Scientist: The binder covers a mostly helical surface, with both hydrophobic and acidic side chains, on the predicted aconitase subunit 2 of Salinicoccus qingdaonensis.

The target sequence is: MVMNMNRMTCEKSFKGKTIVEGRAEGKAITSNMPLSFWGGFDPSEGKVIDRYHDLYDVDVKGKIMVLPEGRGSCTGSVVLLEAILSENGPNGIILKAADEIITLGGIVADEIFTEGIPVVVLDDEDFSHLINAEYINISDNDVTVHFMEGDQDD

The starting nanobody is: QVQLQESGGGLVQAGGSLRLSCAASGTIVSDNITGWYRQAPGKEREFVATILFTGFTKYADSVKGRFTISRDNAKNTVYLQMNSLKPEDTAVYYCAVLVLAFDGSASAYLYWGQGTQVTVSS

Here is the predicted structure of the unmutated complex.
């Protein structure tokens, strides 16, 4: 039995590999499914539009996206870049594996337009702890995750 | 081969207007992110305006409300309408196209035009 006399938030911190430096925080949106930004995401609305993705119809604006990796066409880098520049994109991205498509979109937003978002890679073990994250803070390679403690016991 | 040709620059009195054009070949402007930058003597090149893949527009604070970026997809051309010009707008204006492509790996290519001089007299 989970005894929770008070609802409590837990905090865990992880060290990742920084792909794009920066600071961001926001509500977490998490998935174990790769996402193709080309065809799977609408940069004009900031929404996942892939009907077969578990984040279908989720608005990513201002949130921290947690995905194992990107997939699909390299045109997805243009779609991600557009979302970032139009302020319809996430505040930051956490990946399980380095991904050329997301990396290129993020690096170009940062280096060419000075409007980048942090992108961090966590190993498999650390990434698995983010599944129930409610809120995430990214500070360069430091990832601090907040979640309700009772959620883990059930 | 991507080529960009700017036109429409010149000498204008403060308060006047100019329209810059950027004709593109070797790429489709509506499929990419295009924009305008400017460089005054002794200064770094600075962002002016961009029109994004979806048609969303973004402007530097210094030109907001006075400049308008647009494109004509049939002519593969990007425009910069410059109104209420100030001496501080004097610069060489450059058209730019950002092409993100896969050629064995994801790559970013930033193409520039030759530039067109805009001179605003007081």
């Amino acid at each position: 039995m989970v005894m929770n006399m008070n609802r409590m938030t837990c905090e865990k911190s992880f060290k990742g590999k920084t792909i794009v430096e920066g600071r961001a925080e926001g509500k977490a949106i998490t998935s174990n499914m790769p996402l193709s930004f080309w065809g799977g995401f609408d940069p004009s609305e900031g929404k996942v539009i892939d009907r077969y993705h578990d984040l279908y119809d989720v608005d990513v604006k201002g949130k921290i996206m947690v995905l194992p990796e990107g997939r699909g066409s390299c045109t997805g880098s243009v779609v991600l870049l557009e979302a970032i520049l139009s302020e319809n994109g996430p505040n930051g991205i956490i990946l399980k594996a380095a991904d050329e498509i997301i990396t290129l979109g993020g690096i170009v937003a940062d280096e060419i337009f000075t409007e980048g978002i942090p992108v961090v890679v966590l190993d498999d073990e650390d990434f698995s702890h983010l599944i129930n994250a409610e809120y995430i803070n990214i500070s360069d390679n430091d990832v601090t995750v907040h979640f309700m403690e009772g959620d883990q016991d059930d | 081969q991507v080529q960009l040709q700017e036109s429409g620059g010149g000498l204008v009195q403060a308060g006047g207007s100019l329209r810059l054009s950027c004709a593109a070949s070797g790429t489709i402007v509506s499929d990419n992110i295009t924009g305008w930058y400017r460089q005054a003597p002794g200064k770094e090149r600075e962002f002016v305006a961009t029109i994004l893949f979806t048609g969303f527009t973004k402007y530097a604070d210094s030109v907001k409300g006075r400049f308008t970026i647009s494109r004509d997809n049939a002519k593969n051309t990007v425009y910069l309408q410059m109104n209420s010009l100030k001496p501080e707008d004097t610069a060489v204006y450059y058209c730019a196209v950002l092409v993100l492509a896969f050629d064995g790996s994801a790559s970013a290519y930033l193409y520039w035009g030759q530039g067109t001089q805009v001179t605003v007299s007081s």

How are its variants judged?

Colleague: Each is compared with the template, the best design so far. All structures and binding changes are computed by a model rather than measured.

Scientist: In the binder's CDR2, T54 hydrogen-bonds to target E82 and K58 forms a salt bridge with target E115. In CDR3, L98 rests on target F113. Does T54H/K58R/L98I weaken or strengthen predicted binding?

Colleague: It greatly weakens predicted binding, and the model finds no reliable placement. Even conservative substitutions alter reach and shape, which may disturb these contacts, but none of the three can be singled out.

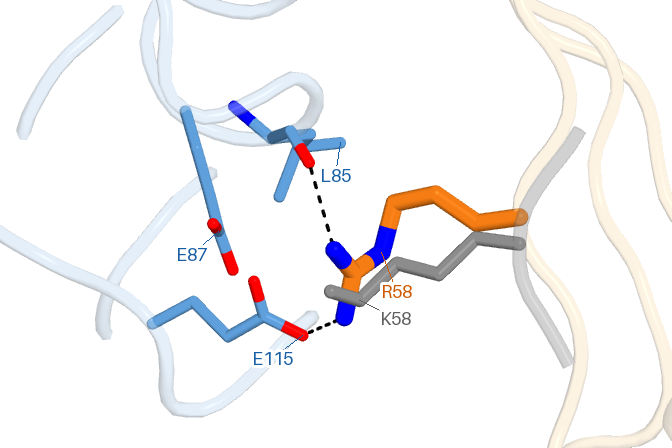
Binder K58R near target L85, E87 and E115, with the old side chain gray, the new one orange and target residues blue. Each close-up shows one of several predicted models, with close polar atoms joined by dashes; the description keeps to bonds found in a majority of the models.

Scientist: Binder G55 has no steady contact, while L100 lies against target S77 and V78, and F102 against target C74. Is modelled binding worse or better with G55R/L100A/F102Y?

Colleague: Far worse in the prediction, with no dependable pose. Alanine probably leaves a gap where leucine sat, though the lost glycine or added hydroxyl could also matter.

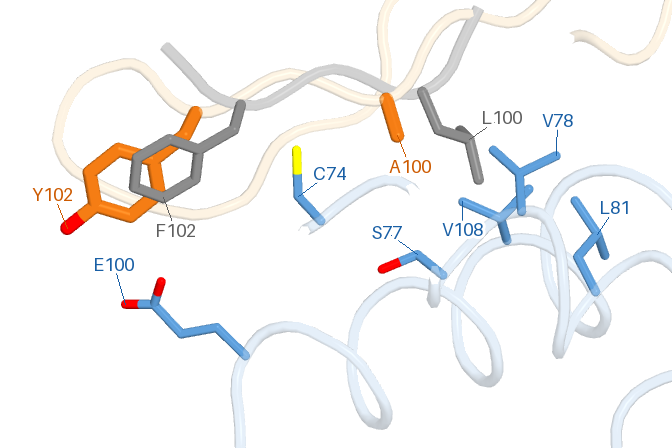
Binder L100A/F102Y with target C74, S77, V78, L81, E100 and V108.

Scientist: Binder L52 contacts target E82 and L85, L100 meets target S77 and V78, and S107 grazes target L104. Would L52H/L100V/S107Y be expected to bind less well than the template?

Colleague: Yes, much weaker binding is predicted, and the complex becomes uncertain. Replacing both leucines, one with a polar ring and one with a shorter branched chain, may spoil the packing, although tyrosine could contribute.

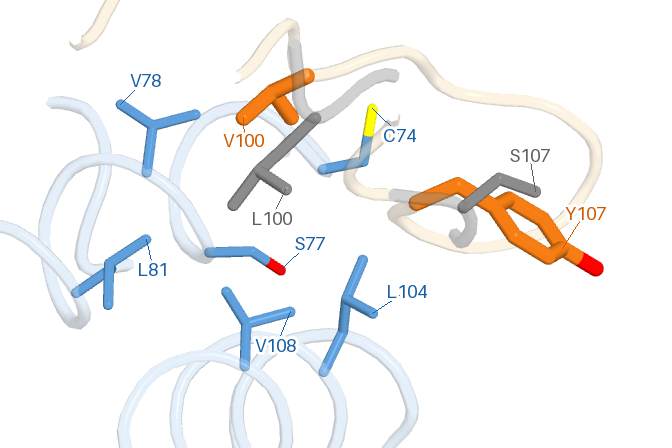
Binder L100V/S107Y, laid onto the earlier pose, near target S77, V78, L81 and L104.

Scientist: L100N alone changes the binder leucine beside target S77 and V78. Is it neutral as far as computed binding goes?

Colleague: No, it is predicted to be highly detrimental, leaving no convincing pose. Asparagine is close to leucine in size but polar, so this position probably needs hydrophobic contact. The starting design remains the template.

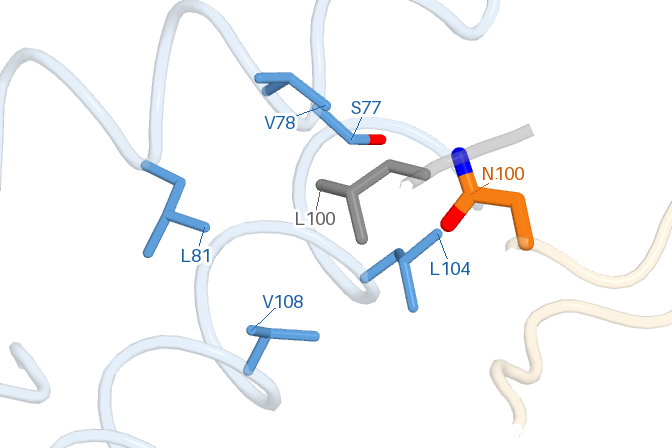
Binder L100N among target S77, V78, L81, L104 and V108.

Scientist: T54R replaces the binder threonine that hydrogen-bonds to target E82. Is this variant predicted to bind more tightly than the template?

Colleague: Yes, it is modelled to bind more tightly. R54 forms a salt bridge with target E82 and lies against it and P43. Elsewhere, binder F47 gains contact with target F113, and binder L52 trades target L85 for V78. A long, positive side chain likely suits this acidic spot. T54R enters the template.

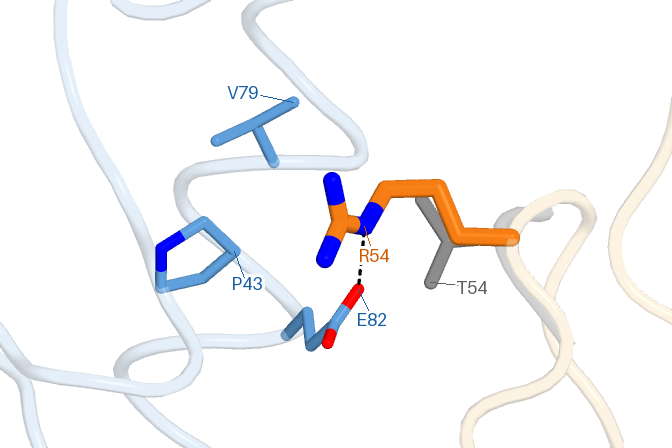
Binder T54R near target P43, V79 and E82, with the old binder laid onto the new pose.

Scientist: R54T/A101S/S107E changes that arginine on target P43 and E82, along with binder A101, which has no steady contact, and S107, which brushes target L104. Is the binder expected to become less sticky?

Colleague: Yes, less sticky by prediction. T54 regains its hydrogen bond, but the salt bridge and P43 contact go, and binder F53 loses target W38. The other two substitutions add no contacts, so losing arginine is the likeliest cause.

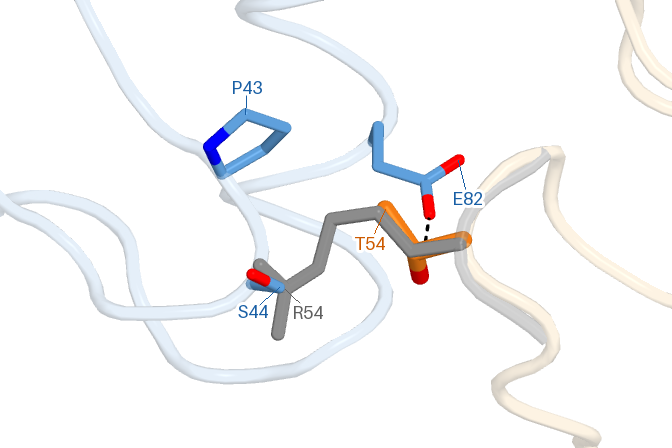
Binder R54T near target P43, S44 and E82, with the old binder laid onto the new pose.

Scientist: Binder G104 only skims target E100. Does G104K weaken or strengthen modelled binding?

Colleague: Neither; predicted binding is steady. Lysine also hardly reaches E100, suggesting that an opposite charge gains little unless placed to pair. The template keeps glycine.

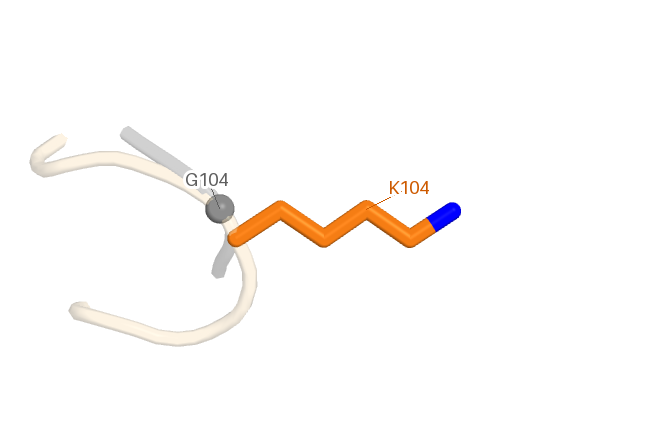
Binder G104K, with no target residue close enough to be drawn.

Scientist: Binder T50 sits against target F113. Is predicted binding worse or better with T50V?

Colleague: Neither; it is computed to be about unchanged. Valine has a similar shape and keeps the F113 contact, so the hydroxyl seems dispensable. T50 stays.

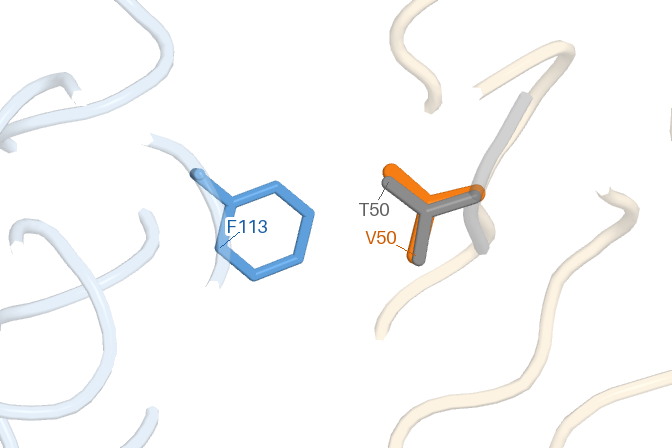
Binder T50V beside target F113.

Scientist: Binder L52 now nestles against target V78, L81 and E82, and binder A106 against target E100 and L104. Would L52I/A106V be predicted to bind less well than the template?

Colleague: Yes, far weaker binding is expected, without a trustworthy pose. Both new side chains branch next to the backbone and may crowd snug sites, but either could be responsible.

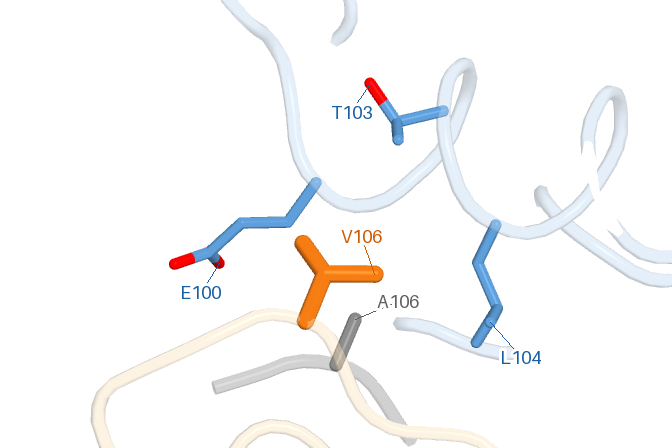
Binder A106V near target E100, T103 and L104.

Scientist: Binder F102 contacts target C74 and L104, while S105 lightly touches target E100. Is F102I/S105G a neutral change?

Colleague: No, it is predicted to be beneficial. I102 keeps target C74 and exchanges L104 for E100 and I101, while G105 remains marginal. Isoleucine may fit better, or glycine may ease the loop's turn. Both are carried forward.

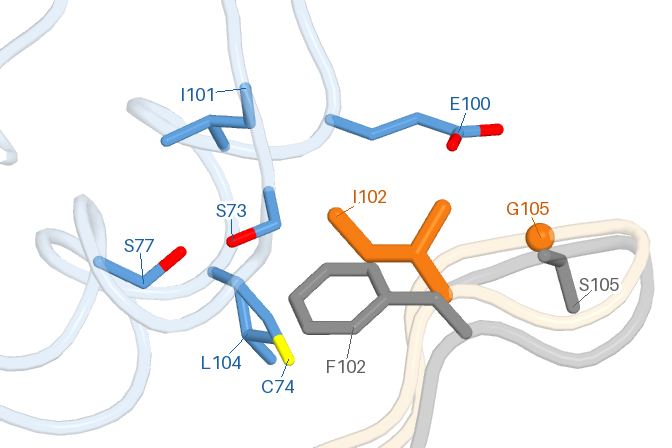
Binder F102I/S105G with target C74, E100, I101 and L104.

Scientist: Binder A106 still rests on target E100 and L104, and S107 grazes that L104. Is A106K/S107Y predicted to bind more tightly than the template?

Colleague: No, less tightly, according to the model. K106 touches target E100 without a salt bridge and loses L104, and Y107 finds no steady partner. The larger residues may fit poorly against this helix.

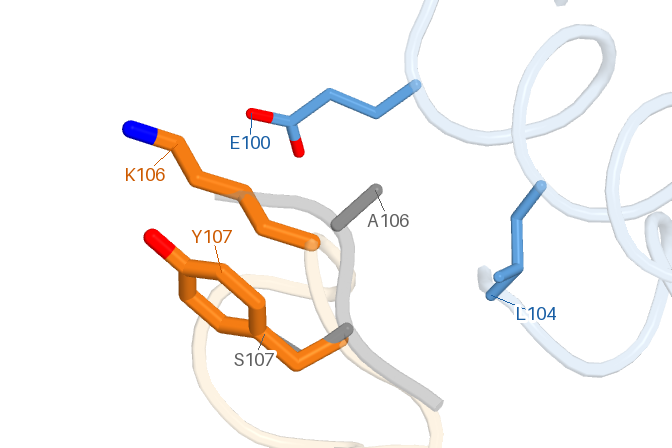
Binder A106K/S107Y beside target E100 and L104.

Scientist: Binder T50 meets target F113, and binder F56 covers target E82, L85 and S86. With T50P/F56Q, is the binder predicted to become less sticky?

Colleague: Yes, it is expected to be much less sticky, and its placement is unresolved. Proline could distort the strand leading into CDR2, while glutamine gives up a broad aromatic face.

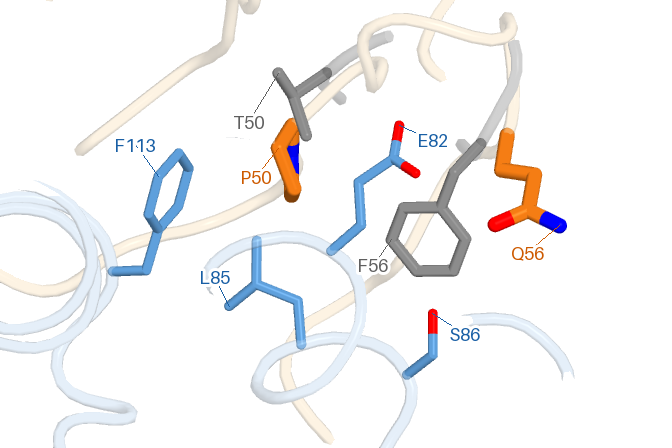
Binder T50P/F56Q with target E82, L85, S86 and F113.

Scientist: Binder K58 lies along target L85 and pairs with target E115, while binder A106 abuts target E100 and L104. Does K58L/A106Y weaken or strengthen computed binding?

Colleague: It sharply weakens predicted binding, and no credible complex emerges. Leucine cannot form the salt bridge and tyrosine may be too bulky, though the effects cannot be separated.

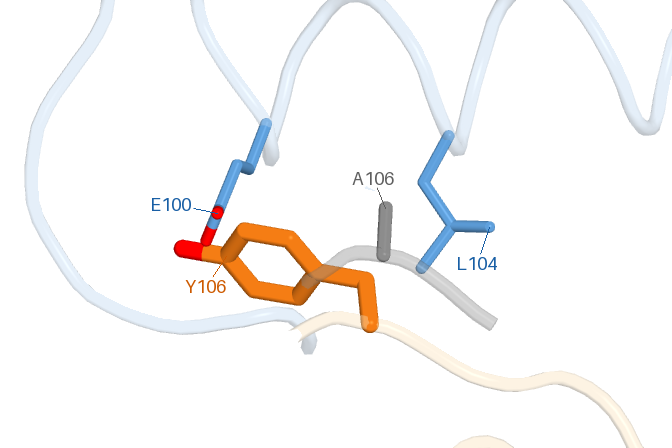
Binder A106Y, laid onto the earlier pose, near target E100 and L104.

Scientist: F56M/S107V replaces the binder's ring over target E82, L85 and S86, and its serine at the edge of target L104. Is predicted binding worse or better?

Colleague: Far worse, as modelled, with no settled pose. Flexible methionine may be a poor stand-in for a flat ring, but valine could also strain CDR3.

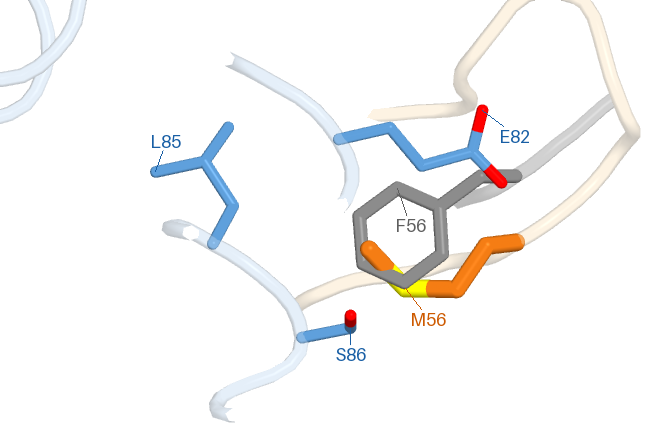
Binder F56M against target E82, L85 and S86.

Scientist: Binder A101 brushes target C74 and L104, A108 just reaches target L104 and V108, and L110 has no steady contact. Would A101S/A108L/L110E be expected to bind less well than the template?

Colleague: No; better binding is predicted. Binder L108 settles onto target V108 and I112, while S101 stays peripheral and E110 only grazes target I112. Binder I33 gains target L81, and F53 gains target V79. Meanwhile binder K58, L98 and I102 lose their packing with target L85, V108 and C74, respectively. Leucine filling a hydrophobic patch is a plausible reason, though no variant isolates it. All three substitutions are kept.

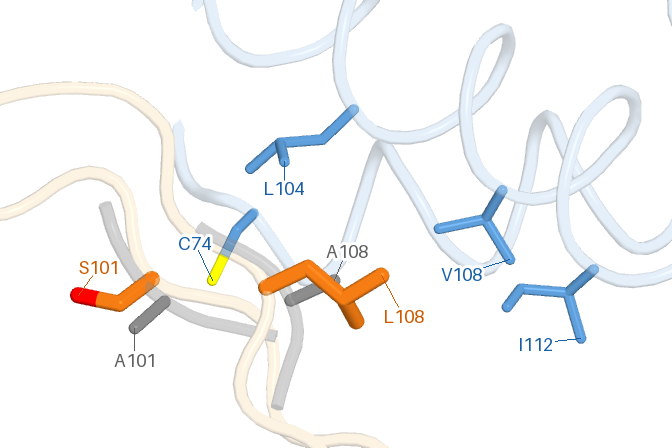
Binder A101S/A108L with target C74, L104, V108 and I112.

Scientist: Which design is best overall?

Colleague: The one carrying T54R/A101S/F102I/S105G/A108L/L110E. It is predicted to bind far better than the start, with a confidently modelled interface.

Its sequence is: QVQLQESGGGLVQAGGSLRLSCAASGTIVSDNITGWYRQAPGKEREFVATILFRGFTKYADSVKGRFTISRDNAKNTVYLQMNSLKPEDTAVYYCAVLVLSIDGGASLYEYWGQGTQVTVSS

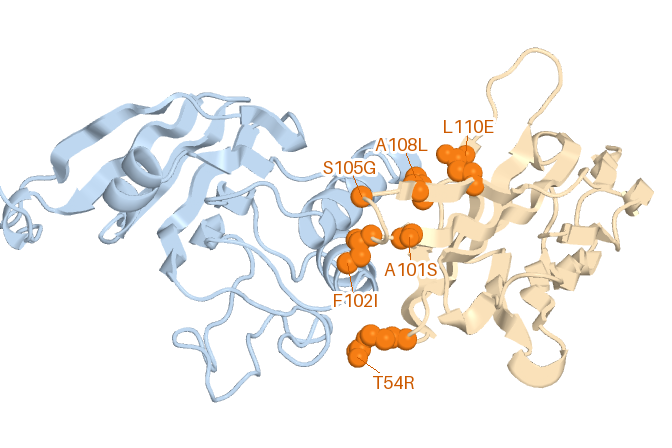
The whole final complex, with the target pale blue, the binder pale orange and side chains that differ from the start as orange spheres.

Scientist: What does this target want from a binder?

Colleague: The predictions favor hydrophobic coverage of its helices, flanked by well-placed positive charges. Binder I33, L52, F53 and F56 cover the target stretch from T75 to S86. Binder F47 and T50 meet target F113, with valine equally acceptable at 50. In CDR3, the predictions favor aliphatic side chains: L98 and L108 around target I112, L100 on target C74 and L104, and I102 on target E100 and I101. For charge, they favor binder R54 against target E82, and keep binder K58 against target E115. Lysine at binder position 104 adds nothing evident.

The clearest thing to avoid is polar asparagine at binder position 100, and variants that shorten that leucine also fare badly. The predictions likewise disfavor enlarging binder A106 or S107 and replacing L52, F56 or K58, but those cautions are less certain, because each comes from variants with several substitutions.